Designing an antibody against a nucleotidyltransferase domain

A proline just past the end of a helix marks this site, flanked by an exposed leucine, acidic side chains and the start of the chain. The target is a polymerase beta nucleotidyltransferase domain-containing protein from Candidatus Taylorbacteria, and the binder is an antibody Fv. All structures and binding effects here come from computation, not experiment.

Target: MEIEEVKKEVVKILKDELPRGYAAFFFGSRVTGTASERADLDVGIEQDNGKVIPFEIMSKIKGGIESLPTLFTIDVVDFSTLSDDFKKVAKQTIETIICV

Starting antibody: VH: DVQLQESGPSLVKPSQTLSLTCSVTGDSVTSRGWSWIRKFPGNRLEYMGYVWYRDKTYYNPSLKSRISITRDTSKNQYYLDLNSVTTEDTATYYCANAAGRYWGQGTLVTVSA VL: DIVLTQSPATLSVTPGNSVSLSCRASQSVGSSLHWYQQKSHESPRLLIKAISTRMSGIPSRFSGSGSGTDFTLSINSVETEDFGMYFCQQQKNFLTTFGGGTKLEIK

The predicted pose of the binder on its target:
């Protein structure tokens, strides 16, 4: 699958698995316009309450993404586990998938 | 480490259903998408189809309605069923993850009267 | 269907020489073009993903290049363990397809 089709399937998986109170977005080099065609696709997820995402939810999302017939690397990141400095930089440019 | 192993008959008669099992170790059968690929005499590879997220399936149109790919989480296995086989279905059958990173050893299935 | 045409069908080479294997697609596959090696009595082994990204453990003498519809696998200084079949694969959409293969054999 090419990157735009991969992104569409990732969006479907996120919308299927995430309950209310979650935000999801693309971030990183593919959003800032610095990516090569072969760069990783970075997906950020967070709860509005700031808590760590339950393992069961993350496992279902990662499993769904791993099931796609693509060799692109897709990284799924729980933003509650990141430093505040990293979050500030990463969130300067995002492509929103799900608003809280 | 993910390991895949095909099992099933090596000989099937024409008009019968070819049924193969892929046993998965080192990962859950629900954690990835899984595929079947076959290699004909003469080295031509054909992607047959796969099962993925929430048991969604995709099948090669050349196999039409003859193919079914299913899985069983309690056994950590997934399956190929190919109906109404002919001698042209003689091939080495591989299980693999949908992305193509992990492959089984392959199993030769001969369709002969 | 996206048809992948590999050429030559057979390539005879003396170990130590370099070779190039061609894969031509009937339409653009973007960067979703991969290379596999298959030796006798073995399963296919992924060498290179996404045109040019070598998989872990693959020797640096293997390299991939190309874009759009024309792709090349290069083997610099072929070694005796390199003989076997080479297949290209496209994963642009749900229906993945393979090339007909190139047999690399000793001259």
């Amino acid at each position: 699958m090419e990157i735009e089709e991969v992104k569409k399937e990732v969006v479907k998986i996120l919308k299927d698995e995430l309950p209310r109170g979650y935000a999801a977005f693309f971030f990183g080099s593919r959003v800032t316009g610095t990516a090569s065609e072969r760069a990783d696709l970075d997906v950020g997820i967070e709860q509005d309450n700031g808590k760590v995402i339950p393992f069961e939810i993350m496992s279902k999302i990662k499993g769904g993404i791993e099931s796609l017939p693509t060799l692109f690397t897709i990284d799924v990141v729980d933003f509650s586990t990141l430093s505040d400095d990293f979050k500030k930089v990463a969130k300067q440019t995002i492509e929103t998938i799900i608003c809280v | 480490d993910v390991q895949l192993q095909e099992s099933g008959p090596s000989l099937v008669k024409p008009s019968q259903t070819l049924s193969l099992t892929c046993s998965v170790t080192g990962d859950s059968v629900t954690s990835r998408g899984w595929s079947w690929i076959r290699k004909f005499p003469g080295n031509r590879l054909e992607y047959m189809g796969y099962v993925w997220y929430r048991d969604k399936t995709y099948y090669n149109p050349s196999l039409k309605s003859r193919i079914s790919i299913t899985r069983d989480t309690s056994k950590n296995q997934y399956y190929l069923d190919l109906n109404s086989v002919t001698t042209e279905d003689t091939a080495t059958y591989y299980c693999a993850n949908a992305a193509g990173r992990y492959w089984g050893q392959g199993t030769l299935v001969t369709v002969s009267a | 269907d996206i048809v992948l045409t590999q050429s030559p069908a057979t390539l005879s080479v003396t170990p130590g020489n370099s070779v190039s294997l061609s894969c031509r697609a009937s339409q653009s596959v973007g960067s979703s073009l991969h290379w596999y090696q298959q030796k006798s009595h073995e399963s296919p082994r992924l060498l290179i993903k996404a045109i040019s990204t070598r998989m872990s453990g693959i020797p640096s003498r293997f390299s991939g290049s190309g874009s759009g519809t024309d792709f090349t696998l290069s083997i610099n200084s072929v070694e005796t363990e390199d003989f076997g079949m080479y297949f290209c694969q496209q994963q642009k959409n749900f229906l993945t397809t393979f090339g007909g293969g190139t047999k690399l054999e000793i001259k």

Numbering runs sequentially along each chain. Antibody residues are marked heavy or light; all others are the target's. Each trial alters the running best, initially the starting antibody.

What happens with heavy R32E, Y53T and R54V? Heavy R32 forms a salt bridge with E66, and heavy R54 with D16 and E17. Heavy Y53 lies against I13, D16, E17 and G64, hydrogen bonding to E17 and S67. Computed binding falls sharply, and no reliable pose emerges. Losing two positive charges and a ring beside acidic helices is the likely cause.

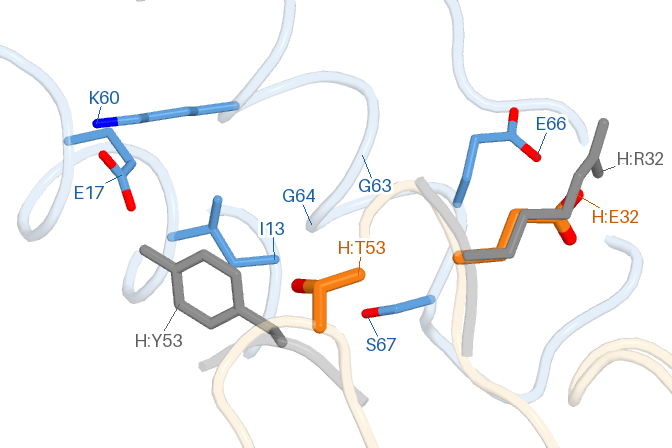
Heavy Y53T and R32E overlaid on the earlier pose near I13, E17 and E66, with old side chains gray, new ones orange and target residues blue. Dashes in these pictures mark polar contacts in a single prediction; a bond that most other predictions lack is treated as absent in the text.

How do heavy W52Y and light S31K fare? The tryptophan rests on S67, and the serine's backbone bonds to E2. The modelled interface improves, making this the running best. Both contacts persist, so they do not explain the gain, though lysine may suit the acidic surroundings.

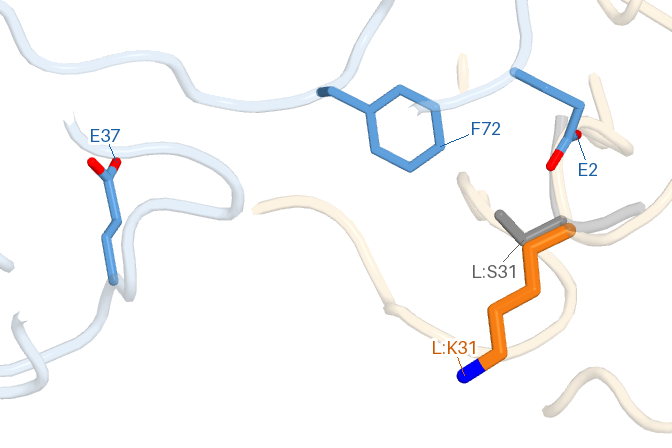
Light S31K with E2, E37 and F72.

What about heavy Y53R with light F94Y? Heavy Y53 now also hydrogen bonds to D16, while light F94 covers M1, E9 and P69. The variant badly underperforms in silico. The arginine keeps I13 and pairs with D16, and the new tyrosine keeps only M1. One salt bridge apparently cannot repay so much lost packing.

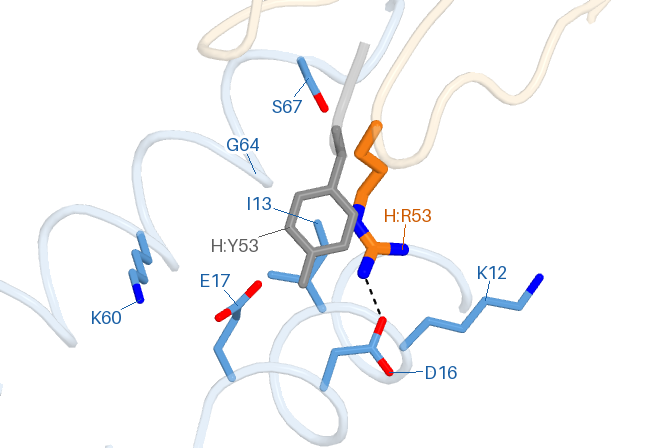
Heavy Y53R with I13, D16 and E17.

What follows from heavy S31R and light F94L? The serine only grazes G63, E66 and S67, whereas the phenylalanine spans M1, E9 and P69. This design is predicted to bind worse. Arginine adds no firm contact, and leucine merely brushes M1, probably lacking the ring's reach.

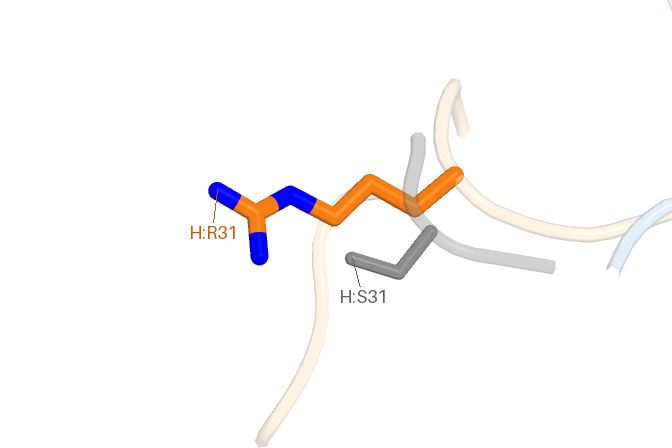
Heavy S31R, with no target residue close enough to draw.

Where do heavy Y50F and Y53L lead? Heavy Y50 sits on P69, and heavy Y53 bridges two helices. The modelled interface deteriorates greatly. Phenylalanine retains P69, but leucine holds only I13 and G64, which points to the lost contacts with D16, E17 and S67.

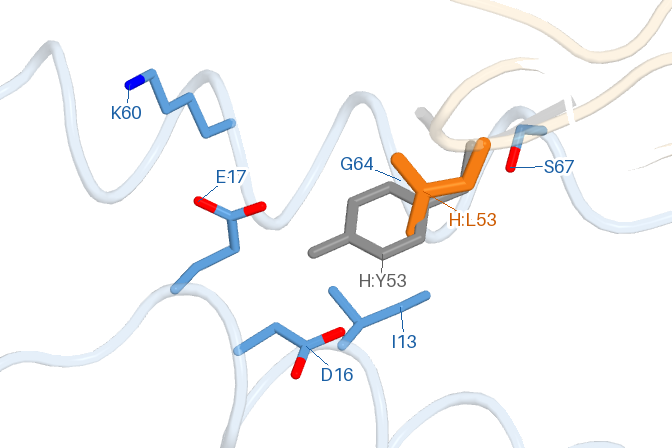
Heavy Y53L with I13, D16, E17 and G64.

What do heavy Y50K and light K92S do? The tyrosine meets P69, and the light lysine makes backbone bonds with M1 and E2. Computed binding goes down. Both replacements hardly reach the target, and light Q91 loses its hold on P69, suggesting a general loosening around the proline.

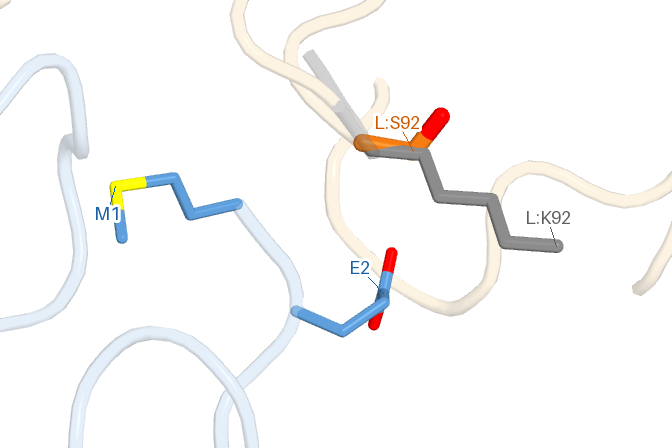
Light K92S with M1 and E2.

How does heavy S31F combine with light H34L? The serine skims the helix around E66, and the histidine presses on L71. The result is expected to be a much weaker binder. Leucine keeps L71, and heavy F31 and G33 gain backbone bonds to S67, but heavy Y53 loses packing on D16 and light Q91 leaves P69. The antibody may sit differently.

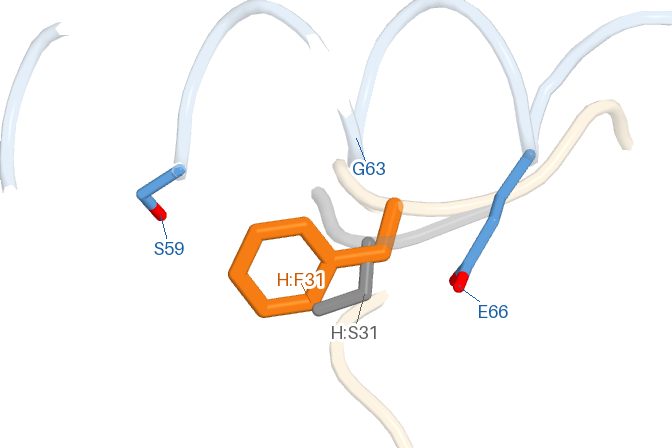
Heavy S31F with S59, G63 and E66.

What comes of heavy Y50W, heavy Y52F and light Q91R? The tyrosines touch P69 and S67 respectively; the glutamine bonds to the backbones of M1 and P69 and packs against the proline. Predicted binding drops steeply, with no dependable pose. Two larger side chains may crowd P69.

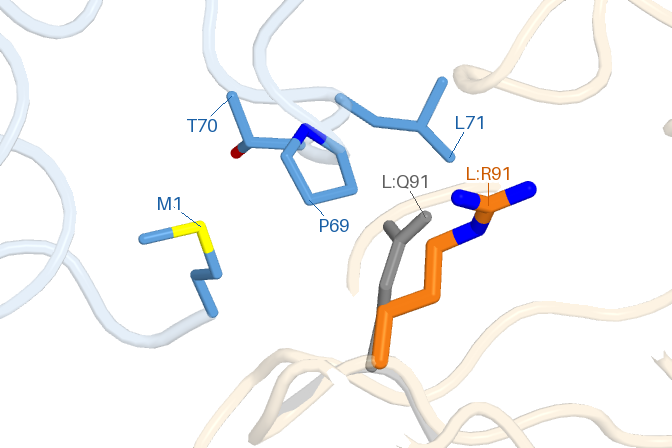
Light Q91R with M1, P69, T70 and L71.

And heavy G33L with light S32Y? The glycine just reaches E66 and S67, while the serine bonds to E2 through backbone and side chain. This pair is predicted to bind far worse, and its placement is uncertain. Either site may lack room for bulk.

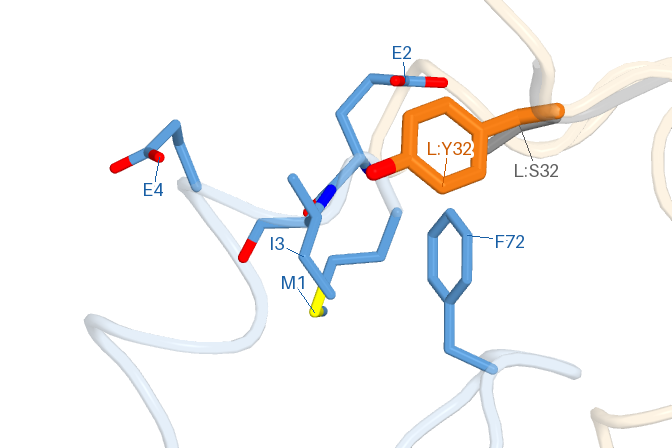
Light S32Y overlaid on the earlier pose near M1, E2 and F72.

What is the effect of heavy S31P, heavy G33F and light N93A? The heavy residues lie lightly against E66 and S67, and the asparagine grazes M1. Computed binding plunges, leaving no trustworthy pose. A rigid proline and a ring in place of glycine could distort heavy CDR1.

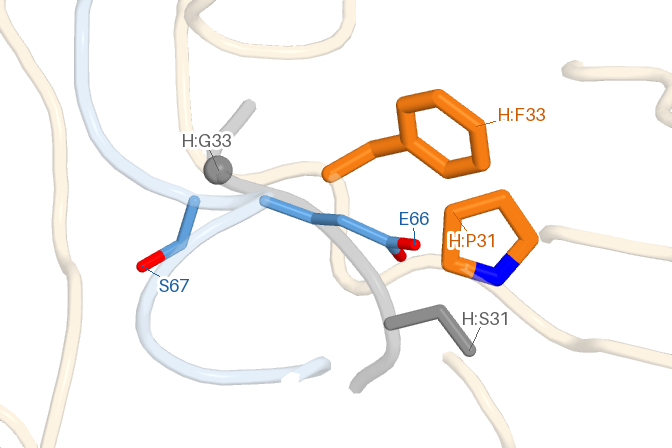
Heavy G33F and S31P with E66 and S67.

How about heavy A98S, light N93G and light T96S? The alanine touches P69, the asparagine scarcely meets M1, and the threonine has no lasting contact. The trio outperforms in silico and becomes the running best. Heavy S98 keeps P69 and bonds to the S67 backbone, light G93 bonds backbone to backbone with M1, and light S96 stays clear. The new bonds plausibly share the credit.

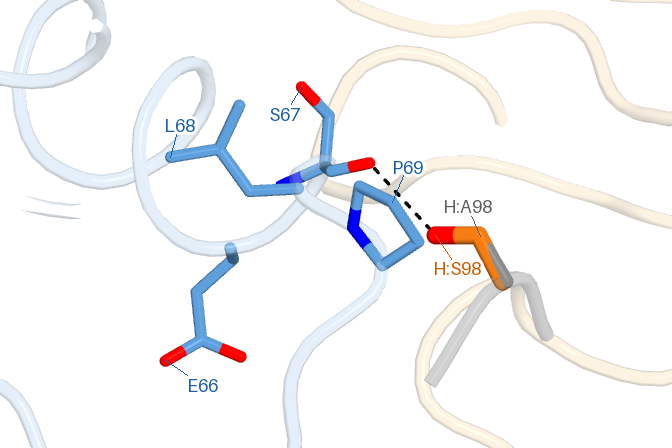
Heavy A98S with S67, L68 and P69.

What happens with heavy G33E and Y53F? The glycine borders E66 and S67, and the tyrosine bonds to D16, E17 and S67. The modelled interface deteriorates severely, and no pose is convincing. The changes remove a hydroxyl and add a side chain where there may be no space.

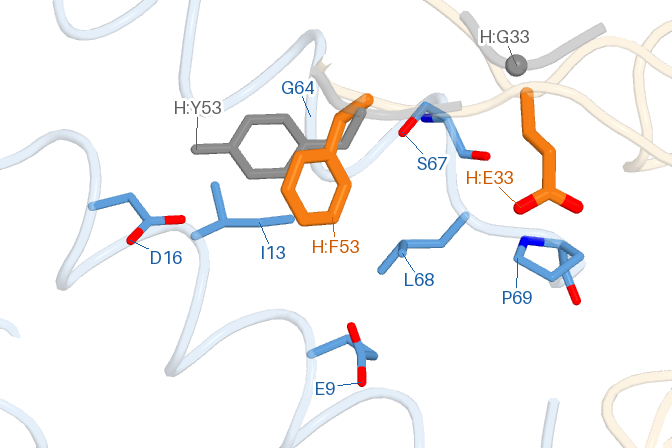
Heavy Y53F and G33E overlaid on the earlier pose near I13, D16 and S67.

How do heavy S98T and A99G compare? The serine engages S67 and P69, and the alanine rests on L71. This variant is expected to be a weaker binder. Threonine keeps the hydrogen bond but loses P69, and glycine only brushes T70 and L71. Close packing on this loop seems to matter.

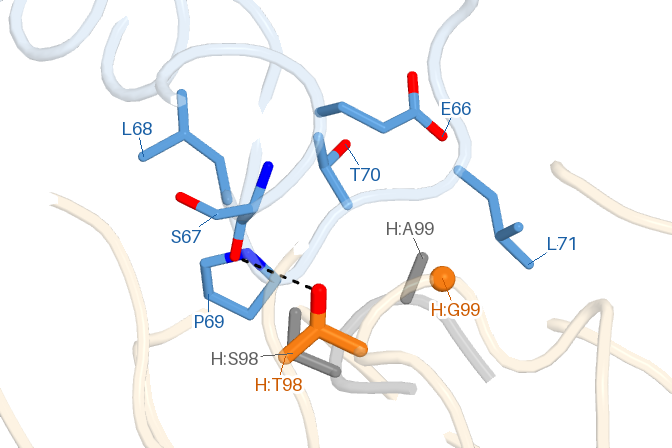
Heavy S98T and A99G with S67, P69 and L71.

What about heavy Y52P and Y53L? Both tyrosines contact S67, and the second also reaches I13, D16, E17 and G64. The design underperforms by a wide margin in silico, without a credible pose. Two rings disappear, and proline may reshape heavy CDR2.

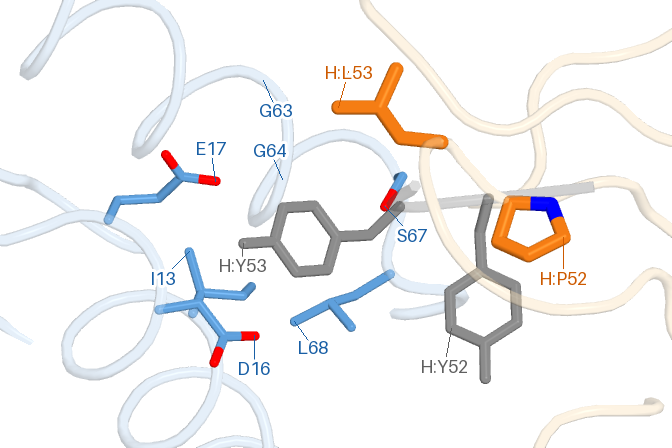
Heavy Y53L and Y52P with I13, E17 and S67.

Where do heavy G33Y and light K92E lead? The glycine lies beside E66 and S67, and the lysine's backbone pairs with M1 and E2. Computed binding goes far down, and the pose is unresolved. Crowding at heavy 33 or repulsion from E2 could be responsible.

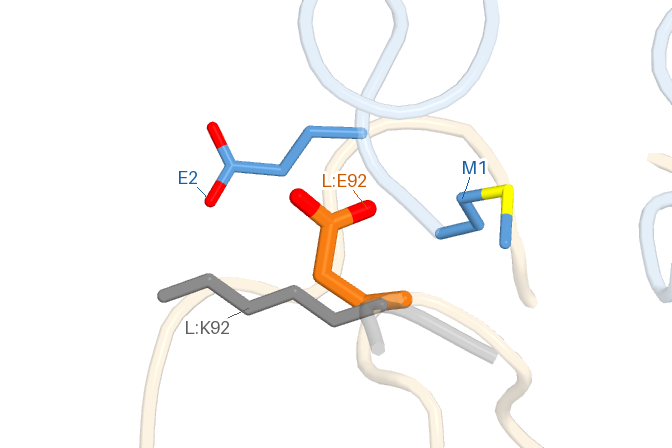
Light K92E with M1 and E2.

What do heavy Y50V and Y58H do? Heavy Y50 packs against P69, while heavy Y58 makes no stable contact. The pair is predicted to bind better and is carried forward. Neither new residue holds the target, but heavy Y52 and S98 gain contacts with L68 and light F94 settles on P69, although light K92 loses its bond to M1. A smaller residue at heavy 50 may let its neighbours close in.

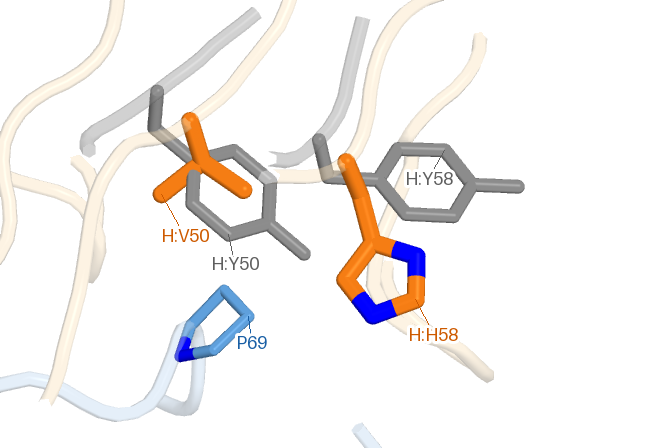
Heavy Y50V and Y58H with P69.

How do heavy Y53F and light F94Y fare? The tyrosine's hydroxyl can serve its bonds to D16 and E17, and the phenylalanine covers M1, E9 and P69. Predicted binding is far worse. Light Y94 keeps its packing and adds a bond to E9, but heavy F53 loses D16 and the bond to E17, and heavy Y52 leaves L68. The missing hydroxyl is the likelier cause, though neither change is tested alone.

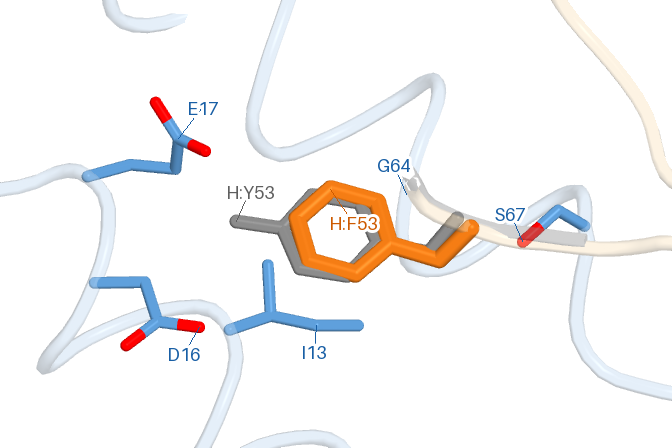
Heavy Y53F with I13, D16, E17 and S67.

The overall best carries heavy Y50V, W52Y, Y58H and A98S with light S31K, N93G and T96S. It is predicted to bind far better than the start, with a confidently modelled interface.

Final antibody: VH: DVQLQESGPSLVKPSQTLSLTCSVTGDSVTSRGWSWIRKFPGNRLEYMGVVYYRDKTHYNPSLKSRISITRDTSKNQYYLDLNSVTTEDTATYYCANSAGRYWGQGTLVTVSA VL: DIVLTQSPATLSVTPGNSVSLSCRASQSVGKSLHWYQQKSHESPRLLIKAISTRMSGIPSRFSGSGSGTDFTLSINSVETEDFGMYFCQQQKGFLSTFGGGTKLEIK

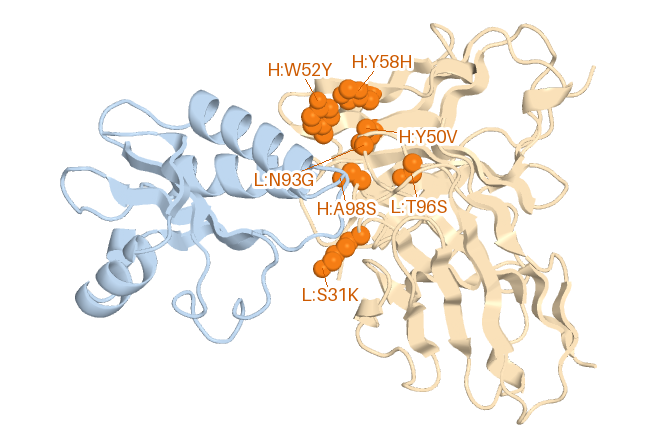
The final complex, with the target pale blue, the antibody pale orange and side chains that differ from the start as orange spheres.

On the helices, the predictions favor tyrosine at heavy 53, whose ring covers I13 and G64 and which hydrogen bonds to D16 and E17, with arginines at heavy 32 and 54 for the salt bridges. Along S67 to L71, they favor tyrosine at heavy 52, serine at heavy 98 and alanine at heavy 99, with light H34, L46 and K49 surrounding L71. Around M1, E2 and P69, they favor light S32, Q91 and K92 for hydrogen bonds, phenylalanine at light 94 for packing, and lysine at light 31, which ends up against F72. Heavy 50 needs no ring.

The predictions discourage replacing heavy Y53 or G33, trimming the packing on L71, and adding acidic residues opposite this acidic surface. Because every trial combines changes, these preferences for individual positions remain inferences.